Researcher: The target is a bacterial DUF1579 domain-containing protein: MHDKMPVASAISINPTEPQIVEAEKLIANLCGRWQGVCRTWFEPGKLADESDITGTMAAVVGGQFLKHQYVGTIQGHPRSGEETWVFNAVTKRWQSAWIDSFHMNGAIMFSQGPALEDGCEVFGRYDVGPGVPPWGWKTVLRLHAPERLVIMALNVSPEGDEALAVETTYRRVAEVGNE

The starting minibinder is: SRRSEKARLFLLARIYDLIAFYARSDDIEVTVEIDDDGRLEVRARRLGDDLSDEEFEEILRELEDFVDRFNDRADD

No binding was measured; every structure and effect here comes from a prediction model.

Which binds more tightly, the starting parent or a variant with p.Phe10Gln and p.Asp17Glu in the binder's first helix?

Modeller: The parent is predicted to. Neither has a reliable placement on the target, so contacts cannot say why.

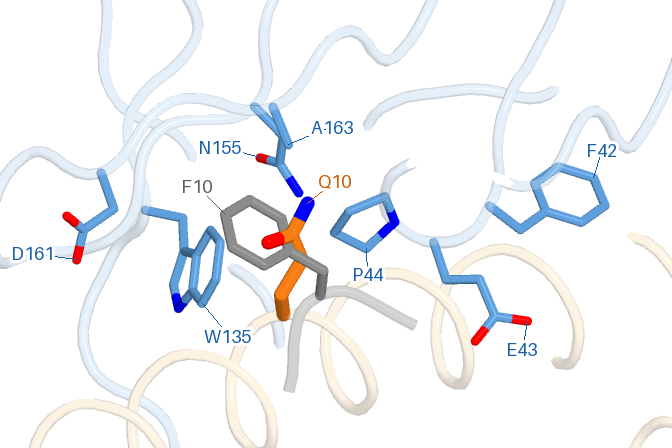
Binder p.Phe10Gln near target Pro44 and Trp135, with the old side chain gray, the new orange and target residues blue. Here and below, any dashes link polar atoms that lie close in one sampled model; only those that persist from model to model count as bonds in the text.

Researcher: Do p.Lys6Ser and p.Arg14His, in the same helix, reduce affinity?

Modeller: Yes, predicted affinity falls. Both give up long, positively charged side chains, but there is still no dependable pose to interpret.

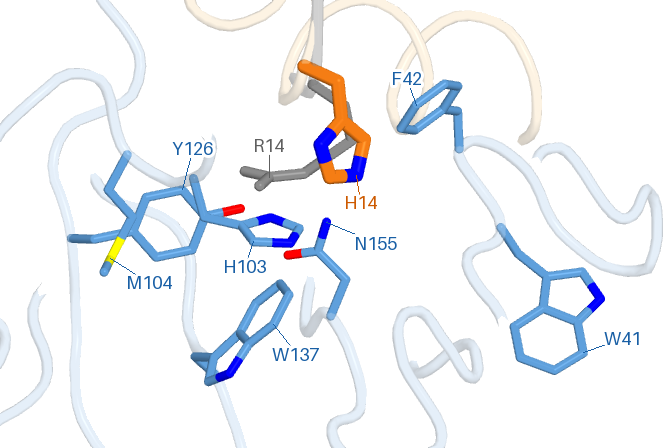
Binder p.Arg14His near target Phe42, His103 and Trp137.

Researcher: Is the effect of p.Tyr16Leu with p.Asp17Gly positive, negative or null?

Modeller: Negative, in the model. Glycine can loosen a helix, though with the placement unresolved that is only a guess.

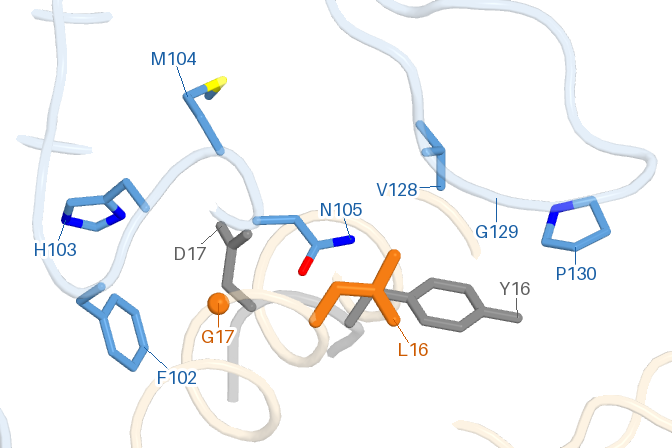
Binder p.Tyr16Leu and p.Asp17Gly near target Phe102, His103 and Val128.

Researcher: Is p.Leu11Lys with p.Arg14Lys better, worse or a tie?

Modeller: Worse, by prediction, and again no trustworthy complex explains it. The starting design remains the parent.

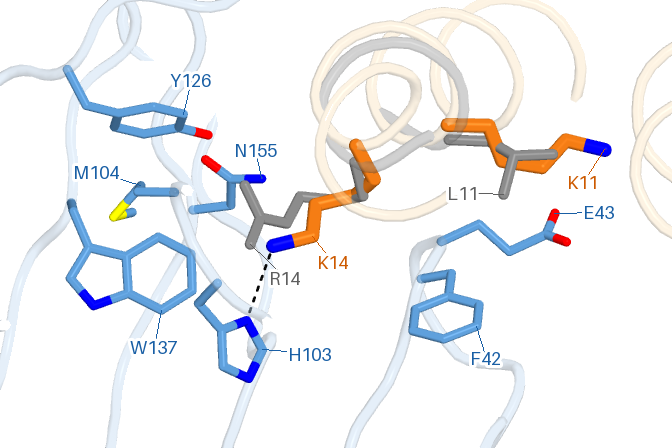
Binder p.Leu11Lys and p.Arg14Lys near target Phe42, Glu43 and Trp137.

Researcher: Is binding stronger or weaker with p.Ala23Ser in the first helix and p.Glu58Lys in the second?

Modeller: Stronger, as modelled, and this becomes the parent. A credible pose appears, yet binder Ser23 has no consistent target contact and Lys58 only grazes target His77. That hardly explains the gain or shows which mutation matters.

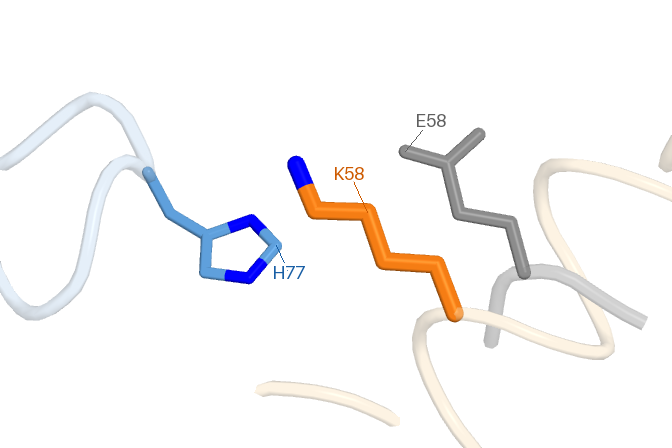
Binder p.Glu58Lys near target His77.

Researcher: Is p.Leu9Trp a gain-of-affinity mutation?

Modeller: No, it lowers predicted affinity. Binder Leu9 rests against target Trp135, and with tryptophan the pose becomes uncertain. The rigid double ring may be too bulky there.

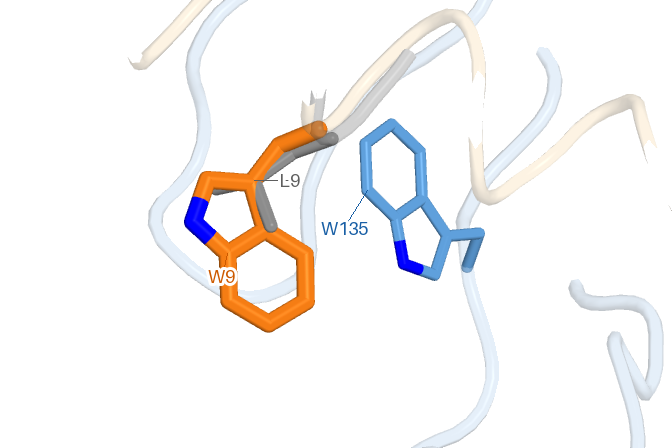
Binder p.Leu9Trp near target Trp135.

Researcher: Which binds more tightly, the parent or the variant with p.Arg14Val and p.Glu62Asp?

Modeller: The parent, by a wide predicted margin. Binder Arg14 lies against target Phe42 and Trp137 and hydrogen-bonds to His103, while binder Glu62 hydrogen-bonds to target His77. The variant has no reliable pose. Valine is a poor helix former and aspartate has less reach, so either could be responsible.

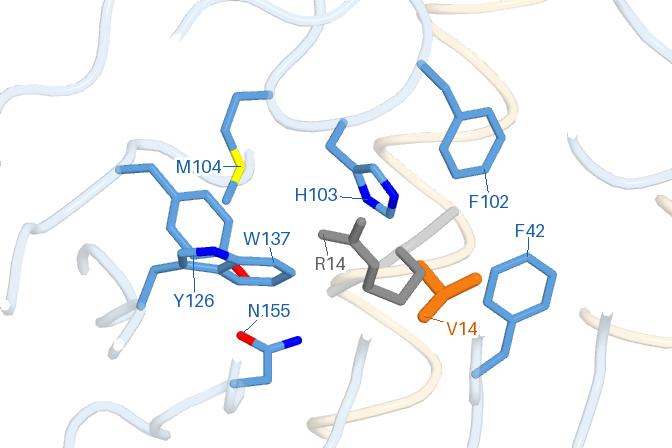
Binder p.Arg14Val near target Phe42, His103 and Trp137.

Researcher: Do p.Lys6Thr and p.Asp17His reduce affinity?

Modeller: Yes, predicted affinity drops sharply, and the placement becomes doubtful. In the parent, binder Lys6 forms a salt bridge with target Asp161. Binder Asp17 sits against target Phe102 and His103 and hydrogen-bonds to the backbone of Met104 and Asn105. A small carboxylate suits backbone amides, which histidine may match poorly, but neither mutation is isolated.

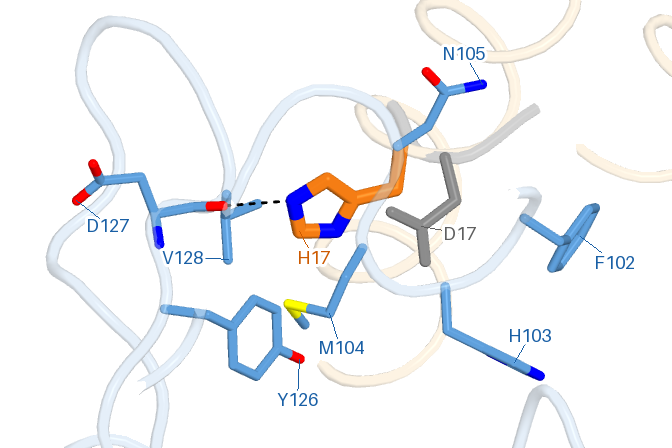
Binder p.Asp17His near target Phe102, His103, Met104 and Asn105.

Researcher: What is the effect of p.Leu9Ile with p.Phe10Val?

Modeller: Strongly negative, the model says, with no dependable pose left. Binder Leu9 touches target Trp135, while binder Phe10 nestles among target Pro44, Trp135, Asn155, Asp161, Glu162 and Ala163. Valine probably cannot fill that space, and both beta-branched replacements may also weaken the helix.

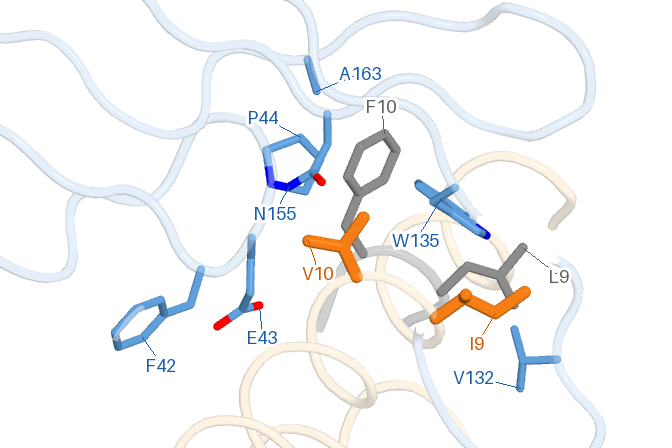
Binder p.Leu9Ile and p.Phe10Val near target Pro44, Trp135 and Ala163.

Researcher: Better, worse or a tie for p.Arg73Tyr, in the second helix?

Modeller: Better, by prediction, so it carries forward. Binder Arg73 forms a salt bridge with target Glu43 but lies close to the positive Lys46. Tyrosine packs against Glu43 and hydrogen-bonds to it, plausibly keeping the partner without the repulsion. Binder Arg14 also gains a hydrogen bond to target Tyr126.

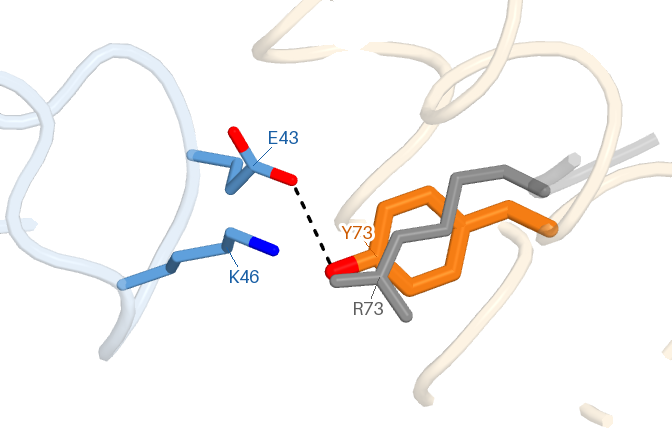
Binder p.Arg73Tyr near target Glu43 and Lys46.

Researcher: Stronger or weaker with p.Lys58His and p.Phe66Tyr?

Modeller: Weaker, as computed. Binder position 58 loses its light touch on target Gln75 and His77. Binder Tyr66 keeps phenylalanine's contact with target Phe42 and adds a hydrogen bond to Gln75, and binder Leu18 also meets Phe42. These added contacts leave the decline unexplained.

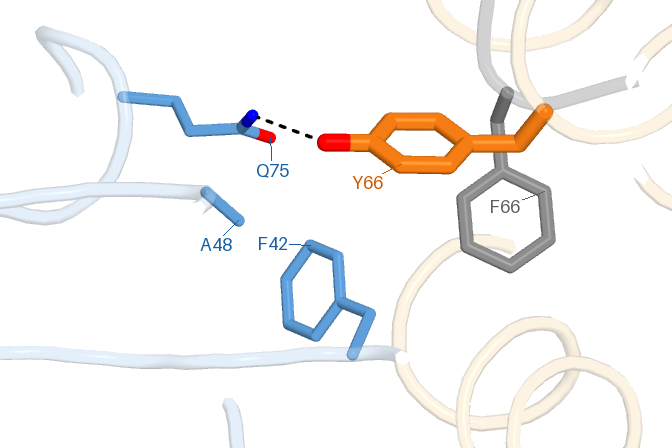
Binder p.Phe66Tyr near target Phe42 and Gln75.

Researcher: Does p.Leu9Lys with p.Leu11Met bring a gain in affinity?

Modeller: Yes, predicted affinity improves, making this the parent. Binder Lys9 still lies against target Trp135, now touches Ser157, and forms salt bridges with Glu159 and Asp161. Its flexible stem and charged tip seem suited to an aromatic ring bordered by acids, though the mutations share the credit. Binder Met11 keeps leucine's contact with target Glu43 but loses Phe42.

Elsewhere, binder Phe21 meets target Ile74, binder Lys58 hydrogen-bonds to target His77, and the bond to target Tyr126 disappears.

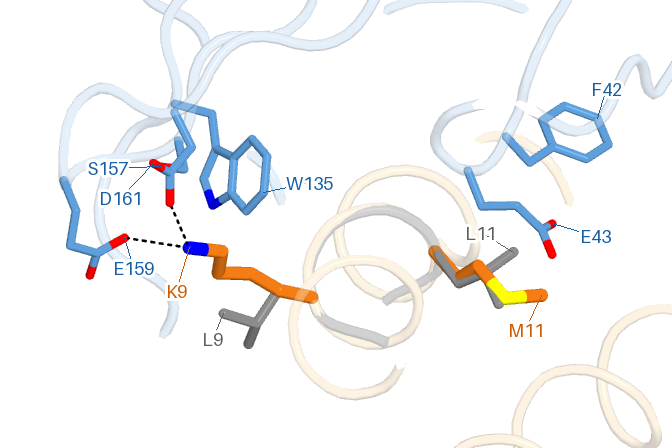
Binder p.Leu9Lys and p.Leu11Met near target Glu43, Trp135, Glu159 and Asp161.

Researcher: Which binds more tightly, the p.Leu51Met variant or the parent?

Modeller: Neither; their predictions look equivalent, and the parent stays. This binder loop position makes no lasting target contact with either side chain.

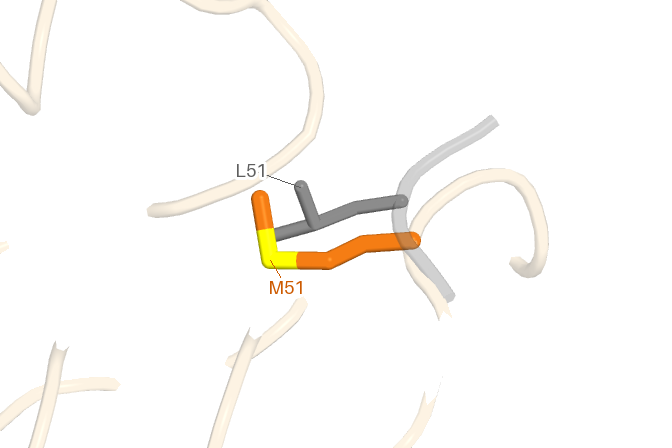
Binder p.Leu51Met, with no target residue close enough to draw.

Researcher: Do p.Arg14Gln and p.Gly48Thr reduce affinity?

Modeller: No, predicted affinity seems steady, and neither is kept. Binder Gln14 retains target Phe42 but loses arginine's packing on Trp137 and hydrogen bonds to His103 and the Trp41 backbone. Binder loop position 48 stays out of the interface. New contacts may compensate: binder Lys6 bonds to the target Glu162 backbone, and binder Tyr16 meets target Val132. Arginine itself seems dispensable here.

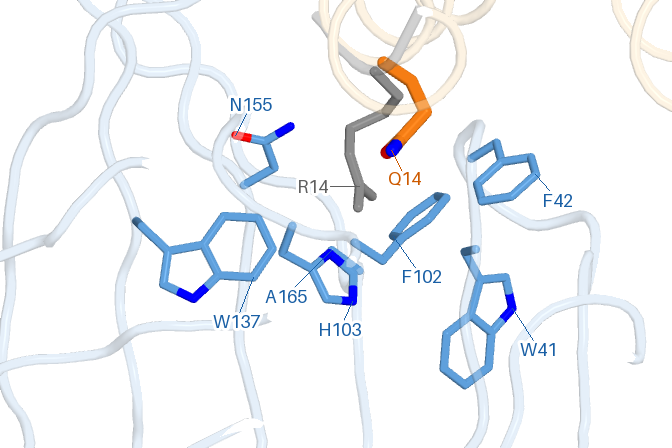
Binder p.Arg14Gln near target Trp41, Phe42, His103 and Trp137.

Researcher: Positive, negative or null for p.Tyr16Gly with p.Ala20Ser?

Modeller: Positive, in the model, and both enter the parent. Binder position 16 gives up its packing on target Val128, Gly129 and Pro130. Binder Ser20 hydrogen-bonds to target Asn105, which alanine only brushes. Binder Ala7 gains contact with target Glu43, while binder Asp17 loses its bond to the Asn105 backbone. The new hydroxyl may help, or losing the ring may let the helix settle differently.

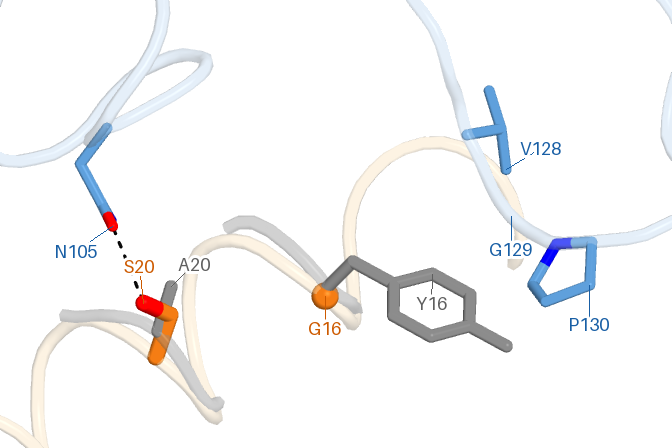
Binder p.Tyr16Gly and p.Ala20Ser near target Asn105, Val128 and Pro130.

Researcher: How would you rate p.Phe66Met?

Modeller: Worse, by prediction. Binder Phe66 packs against target Phe42, whereas methionine finds no stable contact, suggesting that the ring matters. The first helix's contacts shift too: binder Asp17 and Phe21 pick up target Phe42, while binder Leu18 loses target Phe102 and binder Phe21 loses target His77.

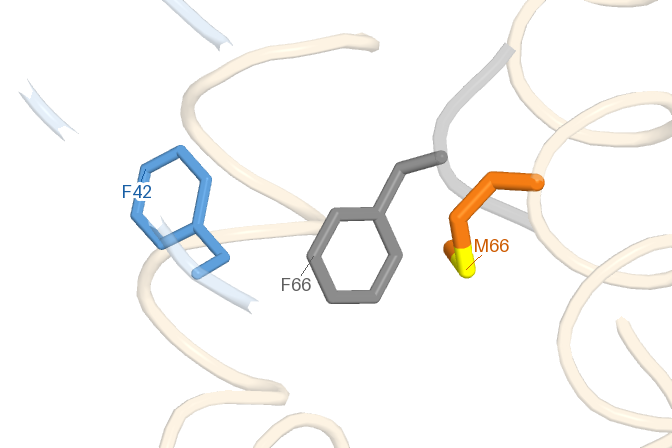
Binder p.Phe66Met near target Phe42.

Researcher: Stronger or weaker with p.Lys6Arg and p.Tyr73Leu?

Modeller: Neither; predicted binding is about equal, so the parent stands. Binder Arg6 keeps lysine's contact with target Pro44, adding a salt bridge to Asp161 and a hydrogen bond to the Glu162 backbone. However, binder Lys9 loses its own bridge to Asp161, and binder Leu73 only skims target Glu43, without tyrosine's hydrogen bond. Gains and losses may cancel.

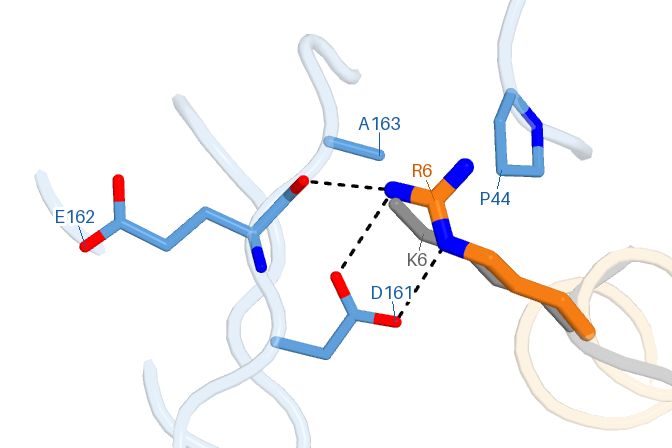
Binder p.Lys6Arg near target Pro44, Asp161 and Glu162.

Researcher: Which design is best overall?

Modeller: The current parent, carrying p.Leu9Lys, p.Leu11Met, p.Tyr16Gly, p.Ala20Ser, p.Ala23Ser, p.Glu58Lys and p.Arg73Tyr. It has a confidently modelled interface and far better predicted binding than the start.

Its sequence is: SRRSEKARKFMLARIGDLISFYSRSDDIEVTVEIDDDGRLEVRARRLGDDLSDEEFEKILRELEDFVDRFNDYADD

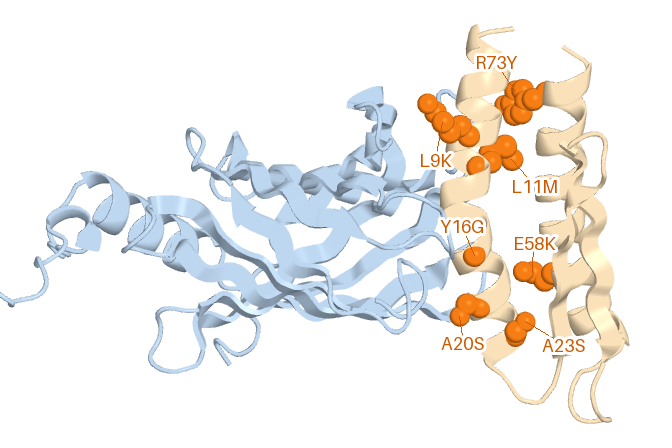
The final complex, with the target pale blue, the binder pale orange and side chains differing from the start as orange spheres.

Researcher: What does this target want from a binder?

Modeller: The predictions favor aromatic packing edged with polar contacts. In the binder's first helix, that means Phe10 between target Pro44 and Trp135, Leu18 against target Phe42 and Phe102, and Phe21 against target Ile74, His77 and Phe102. Binder position 9 suits a flexible, positive side chain reaching target Glu159 and Asp161. Binder Asp17 bonds to the target Met104 backbone, and binder Ser20 and Arg24 to target Asn105.

Target His77 takes hydrogen bonds from binder Tyr22, Lys58 and Glu62. The binder's second helix also does well with phenylalanine at 66 against target Phe42, and tyrosine at 73 joining Arg69 at target Glu43. Binder positions 18, 21, 22, 24 and 69 are never varied, so their roles rest on contacts alone.

In the binder, the predictions disfavor tryptophan at 9, methionine at 66, and arginine at 73 beside target Lys46. Shrinking Phe10, replacing Asp17, shortening Lys6 or Glu62, and putting valine at 14 also look risky, though that evidence comes only from paired mutations.